The target was a DUF192 domain-containing protein from Haladaptatus.

Target sequence: MHVVHRRDGEERTLVAHVEPVDSLRSRVEGLVRLAVRDDYGLVFEFGSVGDRRASTVATPLALDVVWTENGEVTNVARLPRWTGTARGTGDRVFEFSGGVVRNVRPGDELVTSQAQSSRSTE

Starting nanobody, numbered sequentially along the chain: QVQLVESGGGLVQPGGSLRLSCAASGRVFSSSSNYALAWFRQAPGQGLEAVATIVTRTGKTYYADSVKGRFTISRDNSKNTLYLQMNSLRAEDTAVYYCAAIYFTNSGRSYWGQGTLVTVSS

The predicted pose of the binder on its target:
Amino acid sequence: MHVVHRRDGEERTLVAHVEPVDSLRSRVEGLVRLAVRDDYGLVFEFGSVGDRRASTVATPLALDVVWTENGEVTNVARLPRWTGTARGTGDRVFEFSGGVVRNVRPGDELVTSQAQSSRSTE
Amino acid sequence: QVQLVESGGGLVQPGGSLRLSCAASGRVFSSSSNYALAWFRQAPGQGLEAVATIVTRTGKTYYADSVKGRFTISRDNSKNTLYLQMNSLRAEDTAVYYCAAIYFTNSGRSYWGQGTLVTVSS
């Protein structure tokens, strides 16, 4: 699954691989992969909109974090390693290695896809 | 195929010390490998916490804030063994401790041990 950043009708691929976090082990394995790859991200899917905390308290790398509500970016934070925390509202939270989201801002869209879809609702 | 086996857990009084060992049956500890070697812990009813990590290629180490200055991660490549020296133990250090070798690429497999119990109690 990859993620596309969209603003004002313009699109760019943000990362080529995003993996959902579905277990405690997948969370920690994903953090290690974030540290060594530049085309990788994690996504937490919650099924409903709510207040979502992100933290690097036990994390040895800086993270870029994006909260989305129905695909629309609601908050962006850059967390330093070990000491970062932030909150945002959304049904998804994306985590990337530091510096990946420097051009992403609230109101933008993040769209996920296995491949670029030709579905009429895009 | 790699197996990881933890040992050295047990009952210890507050302020005491333990040394955990993690023996591997395969070559995951090489300085040329793409593994991060880590200790994780899980207290009863709690999530999985990263305690200490060493990156095999660089030797860089990382610690949770709760253990800095008390715990030391190390390895002996000739014995294919990862260690965690735990000093000044506290009741909140009580947990099952897991050794893990986390591979960085899509095609690599990550490995986890079965865990060793550490109980810190008066």

All structures and changes in binding described here were predicted by computer, and none was measured in an experiment.

The first trial changed the binder's isoleucine 102 to arginine. The isoleucine, in the CDR3 loop, had rested against the target's Glu29 and Val32. Predicted affinity decreased, and the starting design remained the parent. The variant could not be placed reliably on the target. An arginine might in principle pair with Glu29, but a long, charged side chain was probably a poor replacement for a compact hydrophobic one beside Val32.

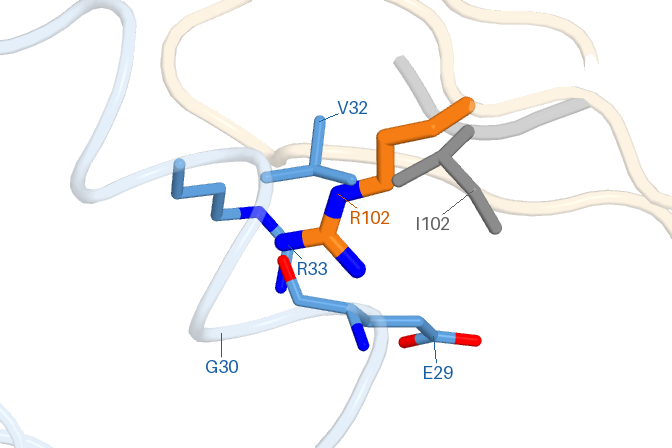
Isoleucine 102 (gray) to arginine (orange), overlaid on the parent's pose, with target residues Glu29, Val32 and Arg33 in blue. Only one of the repeated predictions is pictured each time, with dashes for its possible hydrogen bonds; a bond that most other predictions lack is treated as absent in the text.

The second trial made two CDR3 substitutions, asparagine 106 to tryptophan and serine 110 to arginine. Asn106 had formed a hydrogen bond with the target's Arg37, and Ser110 had sat against its Glu29. Computed binding went down, so neither was kept. With no dependable model of the complex, this trial alone could not show which substitution was responsible.

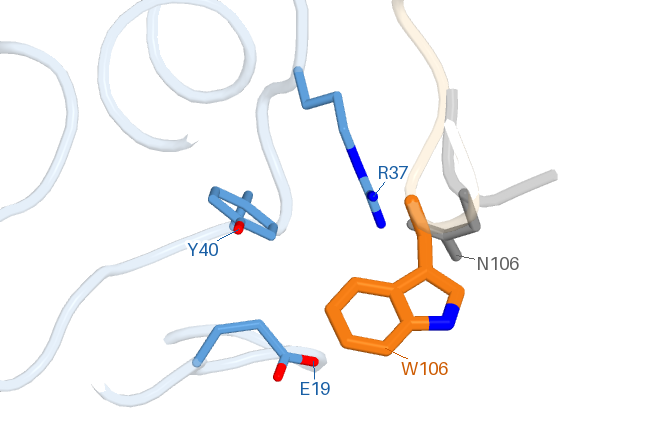
Asparagine 106 to tryptophan, overlaid on the parent's pose near the target's Glu19, Arg37 and Tyr40.

Next came tyrosine 103 to threonine together with serine 110 to histidine, again in CDR3. Tyr103 had only grazed the target's Arg33, while Ser110 lay against Glu29. The pair lowered predicted affinity and was dropped. The binder's position became uncertain, so the cost could have come from removing one ring, introducing the other, or both.

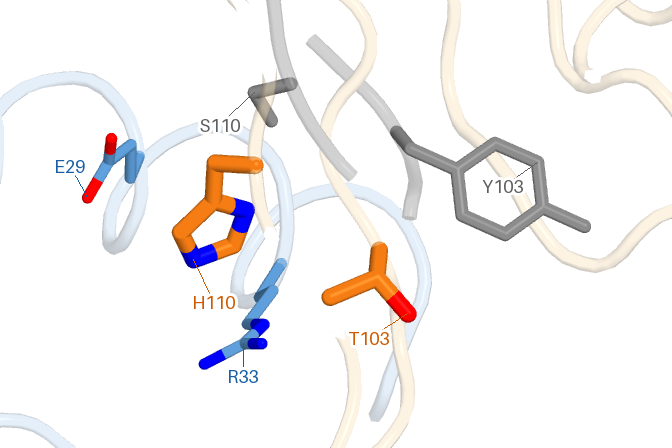
Tyrosine 103 to threonine and serine 110 to histidine, with the target's Glu29 and Arg33.

The fourth trial changed phenylalanine 104 to tryptophan, enlarging a CDR3 residue that touched the target's Val32 and Val36. Computed binding stayed about the same, and the parent was retained. The tryptophan kept Val36 but exchanged Val32 for Arg37, with which it also made a backbone hydrogen bond. Meanwhile, the binder's Asn106 lost its own hydrogen bond to Arg37, so gains and losses may have cancelled.

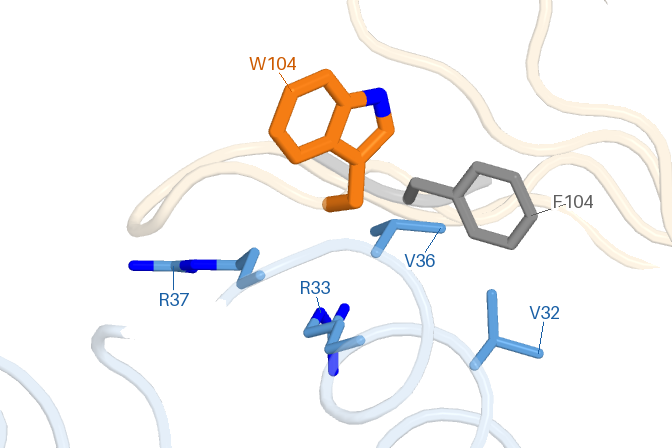
Phenylalanine 104 to tryptophan, beside the target's Val32, Arg33, Val36 and Arg37.

The fifth trial combined isoleucine 102 to phenylalanine with serine 110 to arginine. Both original residues had contacted the target's Glu29, and the isoleucine also reached Val32. Predicted affinity fell, and the variant was set aside without a trustworthy picture of its contacts. Phenylalanine preserves hydrophobic character while changing shape, but its effect could not be separated from the arginine's.

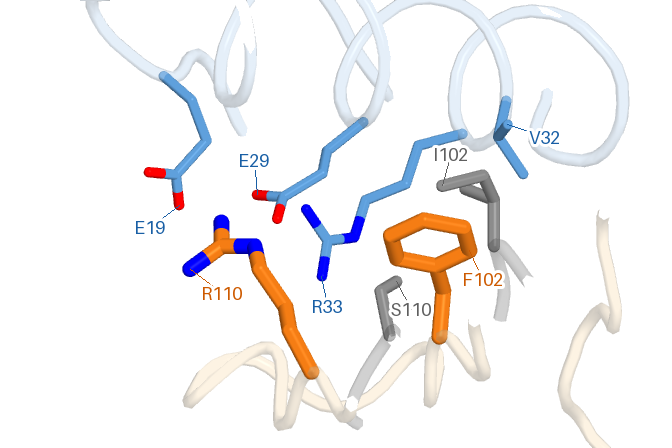
Isoleucine 102 to phenylalanine and serine 110 to arginine, with the target's Glu19, Glu29, Val32 and Arg33.

The sixth trial changed only serine 110 to arginine, at the position beside the target's acidic Glu29. Computed binding went down, leaving the parent in place. No reliable arrangement emerged, but the arginine may have been too large for the site despite its complementary charge. It was enough on its own to cause a decline, and so may have contributed in both earlier pairs that contained it.

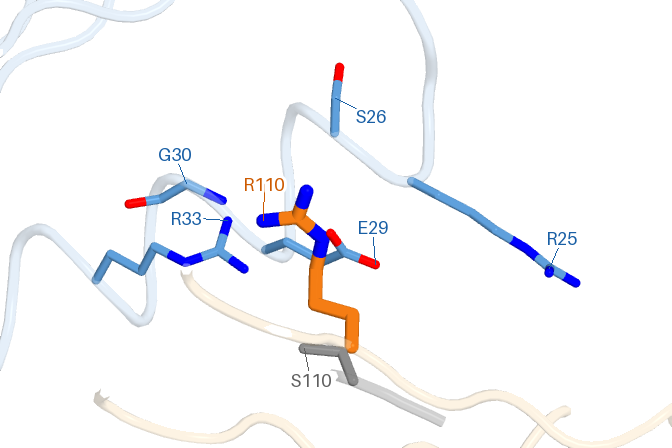
Serine 110 to arginine, overlaid on the parent's pose near the target's Arg25, Glu29 and Arg33.

Asparagine 106 to tryptophan was then tried alone, replacing the side chain that hydrogen-bonded to the target's Arg37. Predicted affinity barely moved, and the substitution was not adopted. The modelled complex was too uncertain to explain this tolerance. Still, the result pointed to the arginine at binder position 110 as the likelier problem in the second trial.

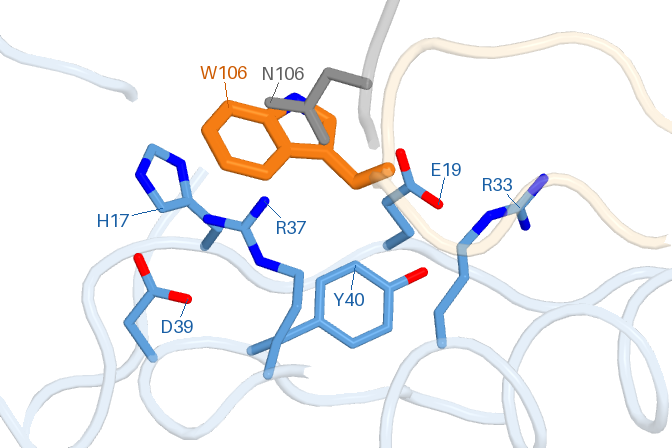
Asparagine 106 to tryptophan, among target residues including His17, Glu19, Arg33 and Arg37.

The eighth trial, in CDR2, changed lysine 60 to phenylalanine. The lysine had been close to another positive charge, the target's Arg81. The result was a decrease in predicted affinity, so the lysine stayed. There were no dependable contacts to account for this. Any benefit from removing the repulsion may have been outweighed by putting a rigid, oily ring where a flexible, polar side chain had been.

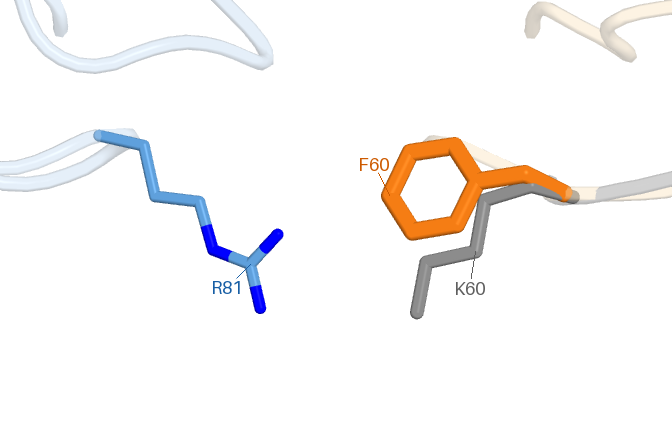
Lysine 60 to phenylalanine, overlaid on the parent's pose beside the target's Arg81.

Back in CDR3, isoleucine 102 to aspartate was paired with serine 110 to valine. Both old side chains had touched the target's Glu29, with Ile102 also covering Val32. Computed binding dropped, and the pair was discarded. Although the variant's placement was unresolved, aspartate would plausibly repel Glu29 and offer Val32 little, while valine lacks serine's hydroxyl. Either change could have mattered.

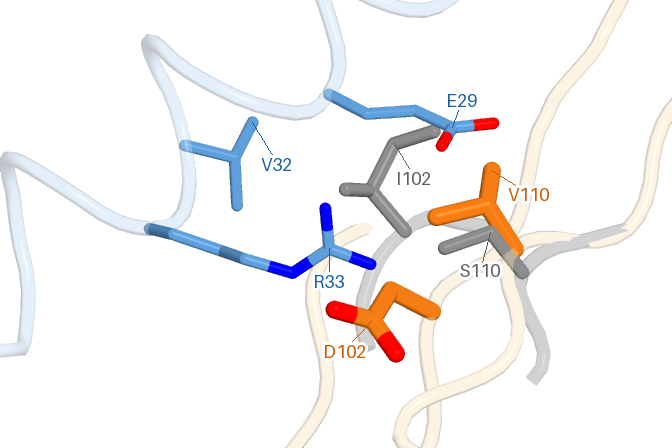
Isoleucine 102 to aspartate and serine 110 to valine, overlaid on the parent's pose with the target's Glu29, Val32 and Arg33.

The tenth trial changed phenylalanine 104 to methionine and serine 110 to leucine. Phe104 had lain across the target's Val32 and Val36, and Ser110 against Glu29. Predicted affinity decreased, and the parent stood. The prediction did not settle on a clear binding mode. The result fitted a preference for a small, polar residue at position 110, though the methionine's share was unknown.

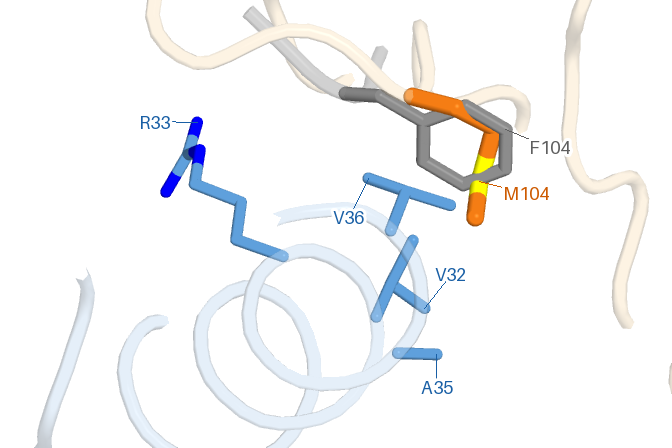
Phenylalanine 104 to methionine, overlaid on the parent's pose near the target's Val32, Arg33, Ala35 and Val36.

The eleventh trial changed phenylalanine 104 to leucine and glycine 108 to proline, both in CDR3. The phenylalanine had contacted the target's Val32 and Val36, whereas the glycine just brushed Arg33. Computed binding went up sharply, and this variant became the parent.

Leu104 kept the Val36 contact and made a backbone hydrogen bond to the target's Arg37, while Pro108 lightly touched Glu19 and Arg33. Other binder residues gained too: Val55 met the target's Val36, Ile102 reached Arg33, and Arg109 formed a backbone hydrogen bond with that same arginine. Proline restricts backbone motion and leucine is smaller than phenylalanine, so together they may have helped the loop settle against the target. Neither was tried alone, so the credit belonged to the pair.

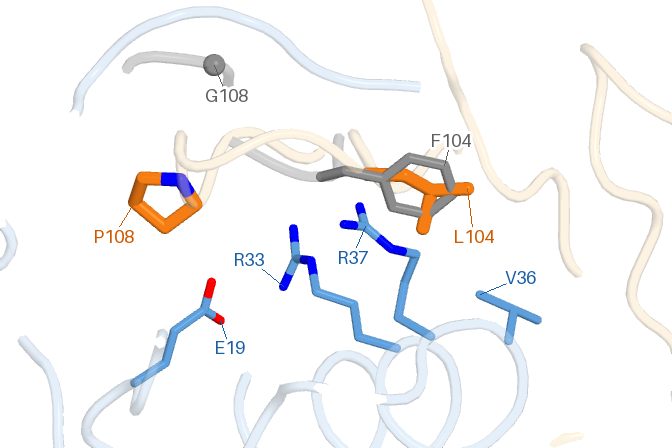
Phenylalanine 104 to leucine and glycine 108 to proline, with the old binder overlaid on the new pose beside the target's Glu19, Arg33, Val36 and Arg37.

On this new parent, the twelfth trial changed arginine 57 to asparagine, at a CDR2 position with no consistent target contact. Predicted affinity was essentially unchanged, and the arginine was retained. The asparagine found no steady partner either, suggesting that this position contributed little to the interface.

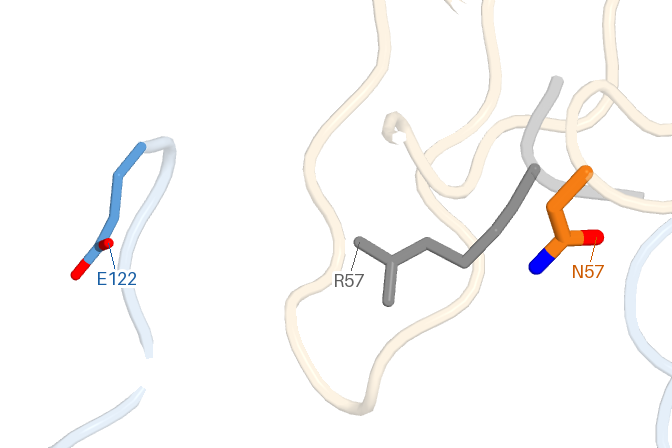
Arginine 57 to asparagine, shown with the target's Glu122.

Also in CDR2, the next trial changed threonine 53 to methionine. The threonine had made only glancing contact with the target's Val32. Computed binding held roughly level, so the parent did not change. Methionine did fit more fully against Val32, but that added contact from a flexible chain was apparently too little to matter.

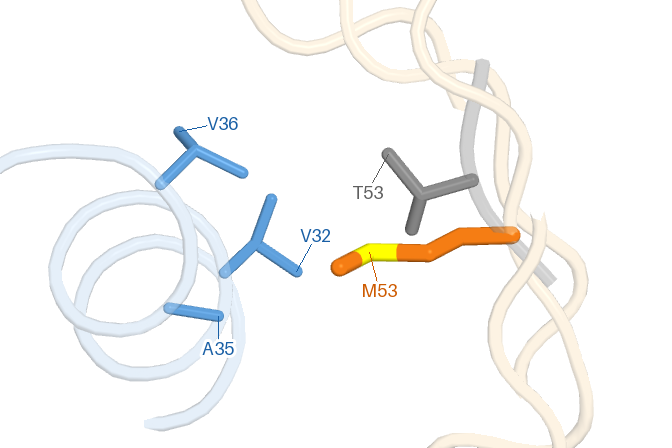
Threonine 53 to methionine, near the target's Val32, Ala35 and Val36.

The fourteenth trial changed threonine 53 to tyrosine, replacing the same short side chain at the edge of the target's Val32. Predicted affinity increased, and the substitution was carried forward. Tyr53 lay against both Val32 and Val36, and the binder's Pro108 now sat more firmly against the target's Glu19. The broad, rigid ring probably covered the two valines in a way that neither threonine nor methionine could.

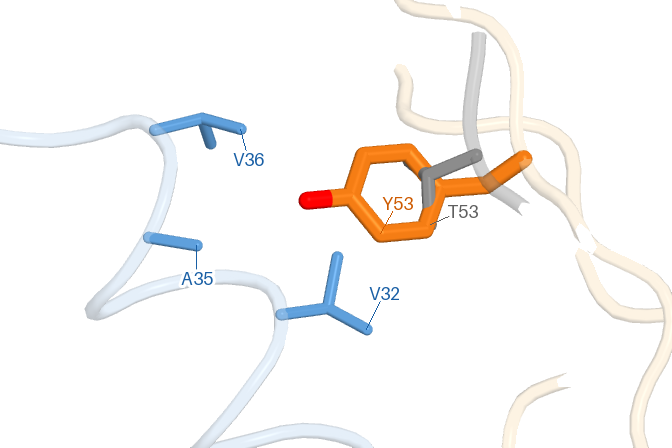
Threonine 53 to tyrosine, near the target's Val32, Ala35 and Val36.

Serine 110 to arginine was then tried in the updated parent, where the serine both touched the target's Glu29 and hydrogen-bonded to it. Computed binding went down steeply, and the serine stayed. Arg110 remained against Glu29 and formed a salt bridge with it, but also came near the target's positively charged Arg33. The binder's Pro108 lost its close contact with Glu19, and its Arg109 lost the backbone hydrogen bond to Arg33. The salt bridge apparently could not make up for the nearby repulsion and the disturbance to the loop.

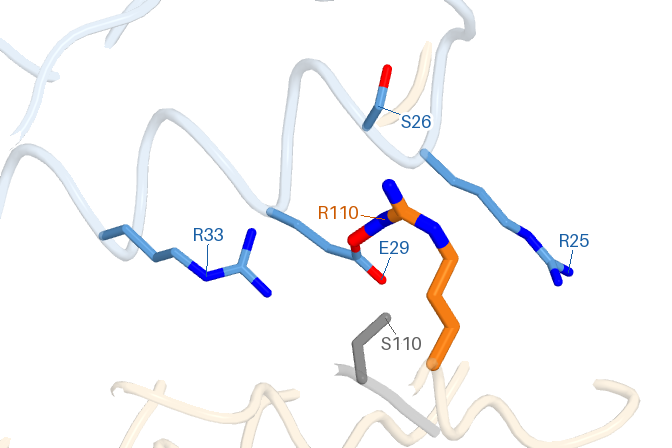
Serine 110 to arginine, with the target's Arg25, Ser26, Glu29 and Arg33.

The sixteenth trial changed serine 110 to isoleucine, putting a branched hydrocarbon in place of the side chain hydrogen-bonded to the target's Glu29. A large decrease in predicted affinity followed, and the parent was kept. The variant had no well-defined position on the target. Since isoleucine is uncharged, repulsion could not explain every decline at this site. A need for serine's small size, its hydroxyl or both fitted the series better.

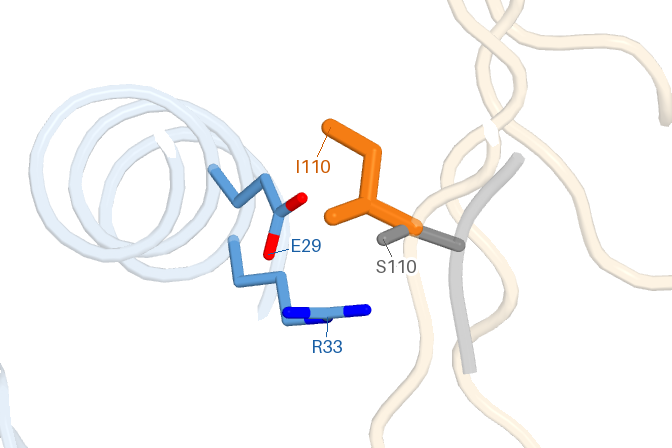
Serine 110 to isoleucine, overlaid on the parent's pose beside the target's Glu29 and Arg33.

The best design overall came from the fourteenth trial and carried threonine 53 to tyrosine, phenylalanine 104 to leucine and glycine 108 to proline. Its predicted affinity was far higher than the starting nanobody's, although its interface was modelled with only moderate confidence.

Final sequence: QVQLVESGGGLVQPGGSLRLSCAASGRVFSSSSNYALAWFRQAPGQGLEAVAYIVTRTGKTYYADSVKGRFTISRDNSKNTLYLQMNSLRAEDTAVYYCAAIYLTNSPRSYWGQGTLVTVSS

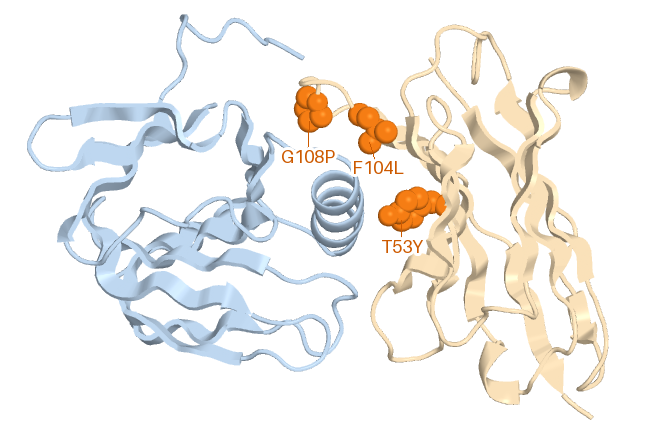
The whole final complex, with the target in pale blue, the binder in pale orange and the substituted Tyr53, Leu104 and Pro108 side chains as orange spheres.

Taken together, the predictions favored a binder that covered the target's helical patch of Leu24, Val28, Val32 and Val36 with hydrophobic and aromatic side chains. The framework's Phe40, Leu48 and Trp112 gathered around Val28, Ile102 met Val32, and Val55 and Leu104 met Val36. At binder position 53, a ring spanning Val32 and Val36 did better than threonine or methionine. Outside that patch, the binder's Tyr62 rested on the target's Pro60.

Along the polar edge, the predictions favored a closely fitted CDR3, with leucine at 104 and proline at 108 as a pair. Backbone hydrogen bonds linked the binder's Tyr103, Pro108 and Arg109 to the target's Arg33, Thr105 to Arg37, and Asn106 to His17. Asn106 also bonded to Arg37, while Ser110 and Trp112 hydrogen-bonded to the target's Glu29. The substitutions to avoid were a charged residue at binder position 102, phenylalanine at 60 and, most clearly, a bulky side chain at 110, where computed binding was better with a small serine than with an arginine that made a salt bridge.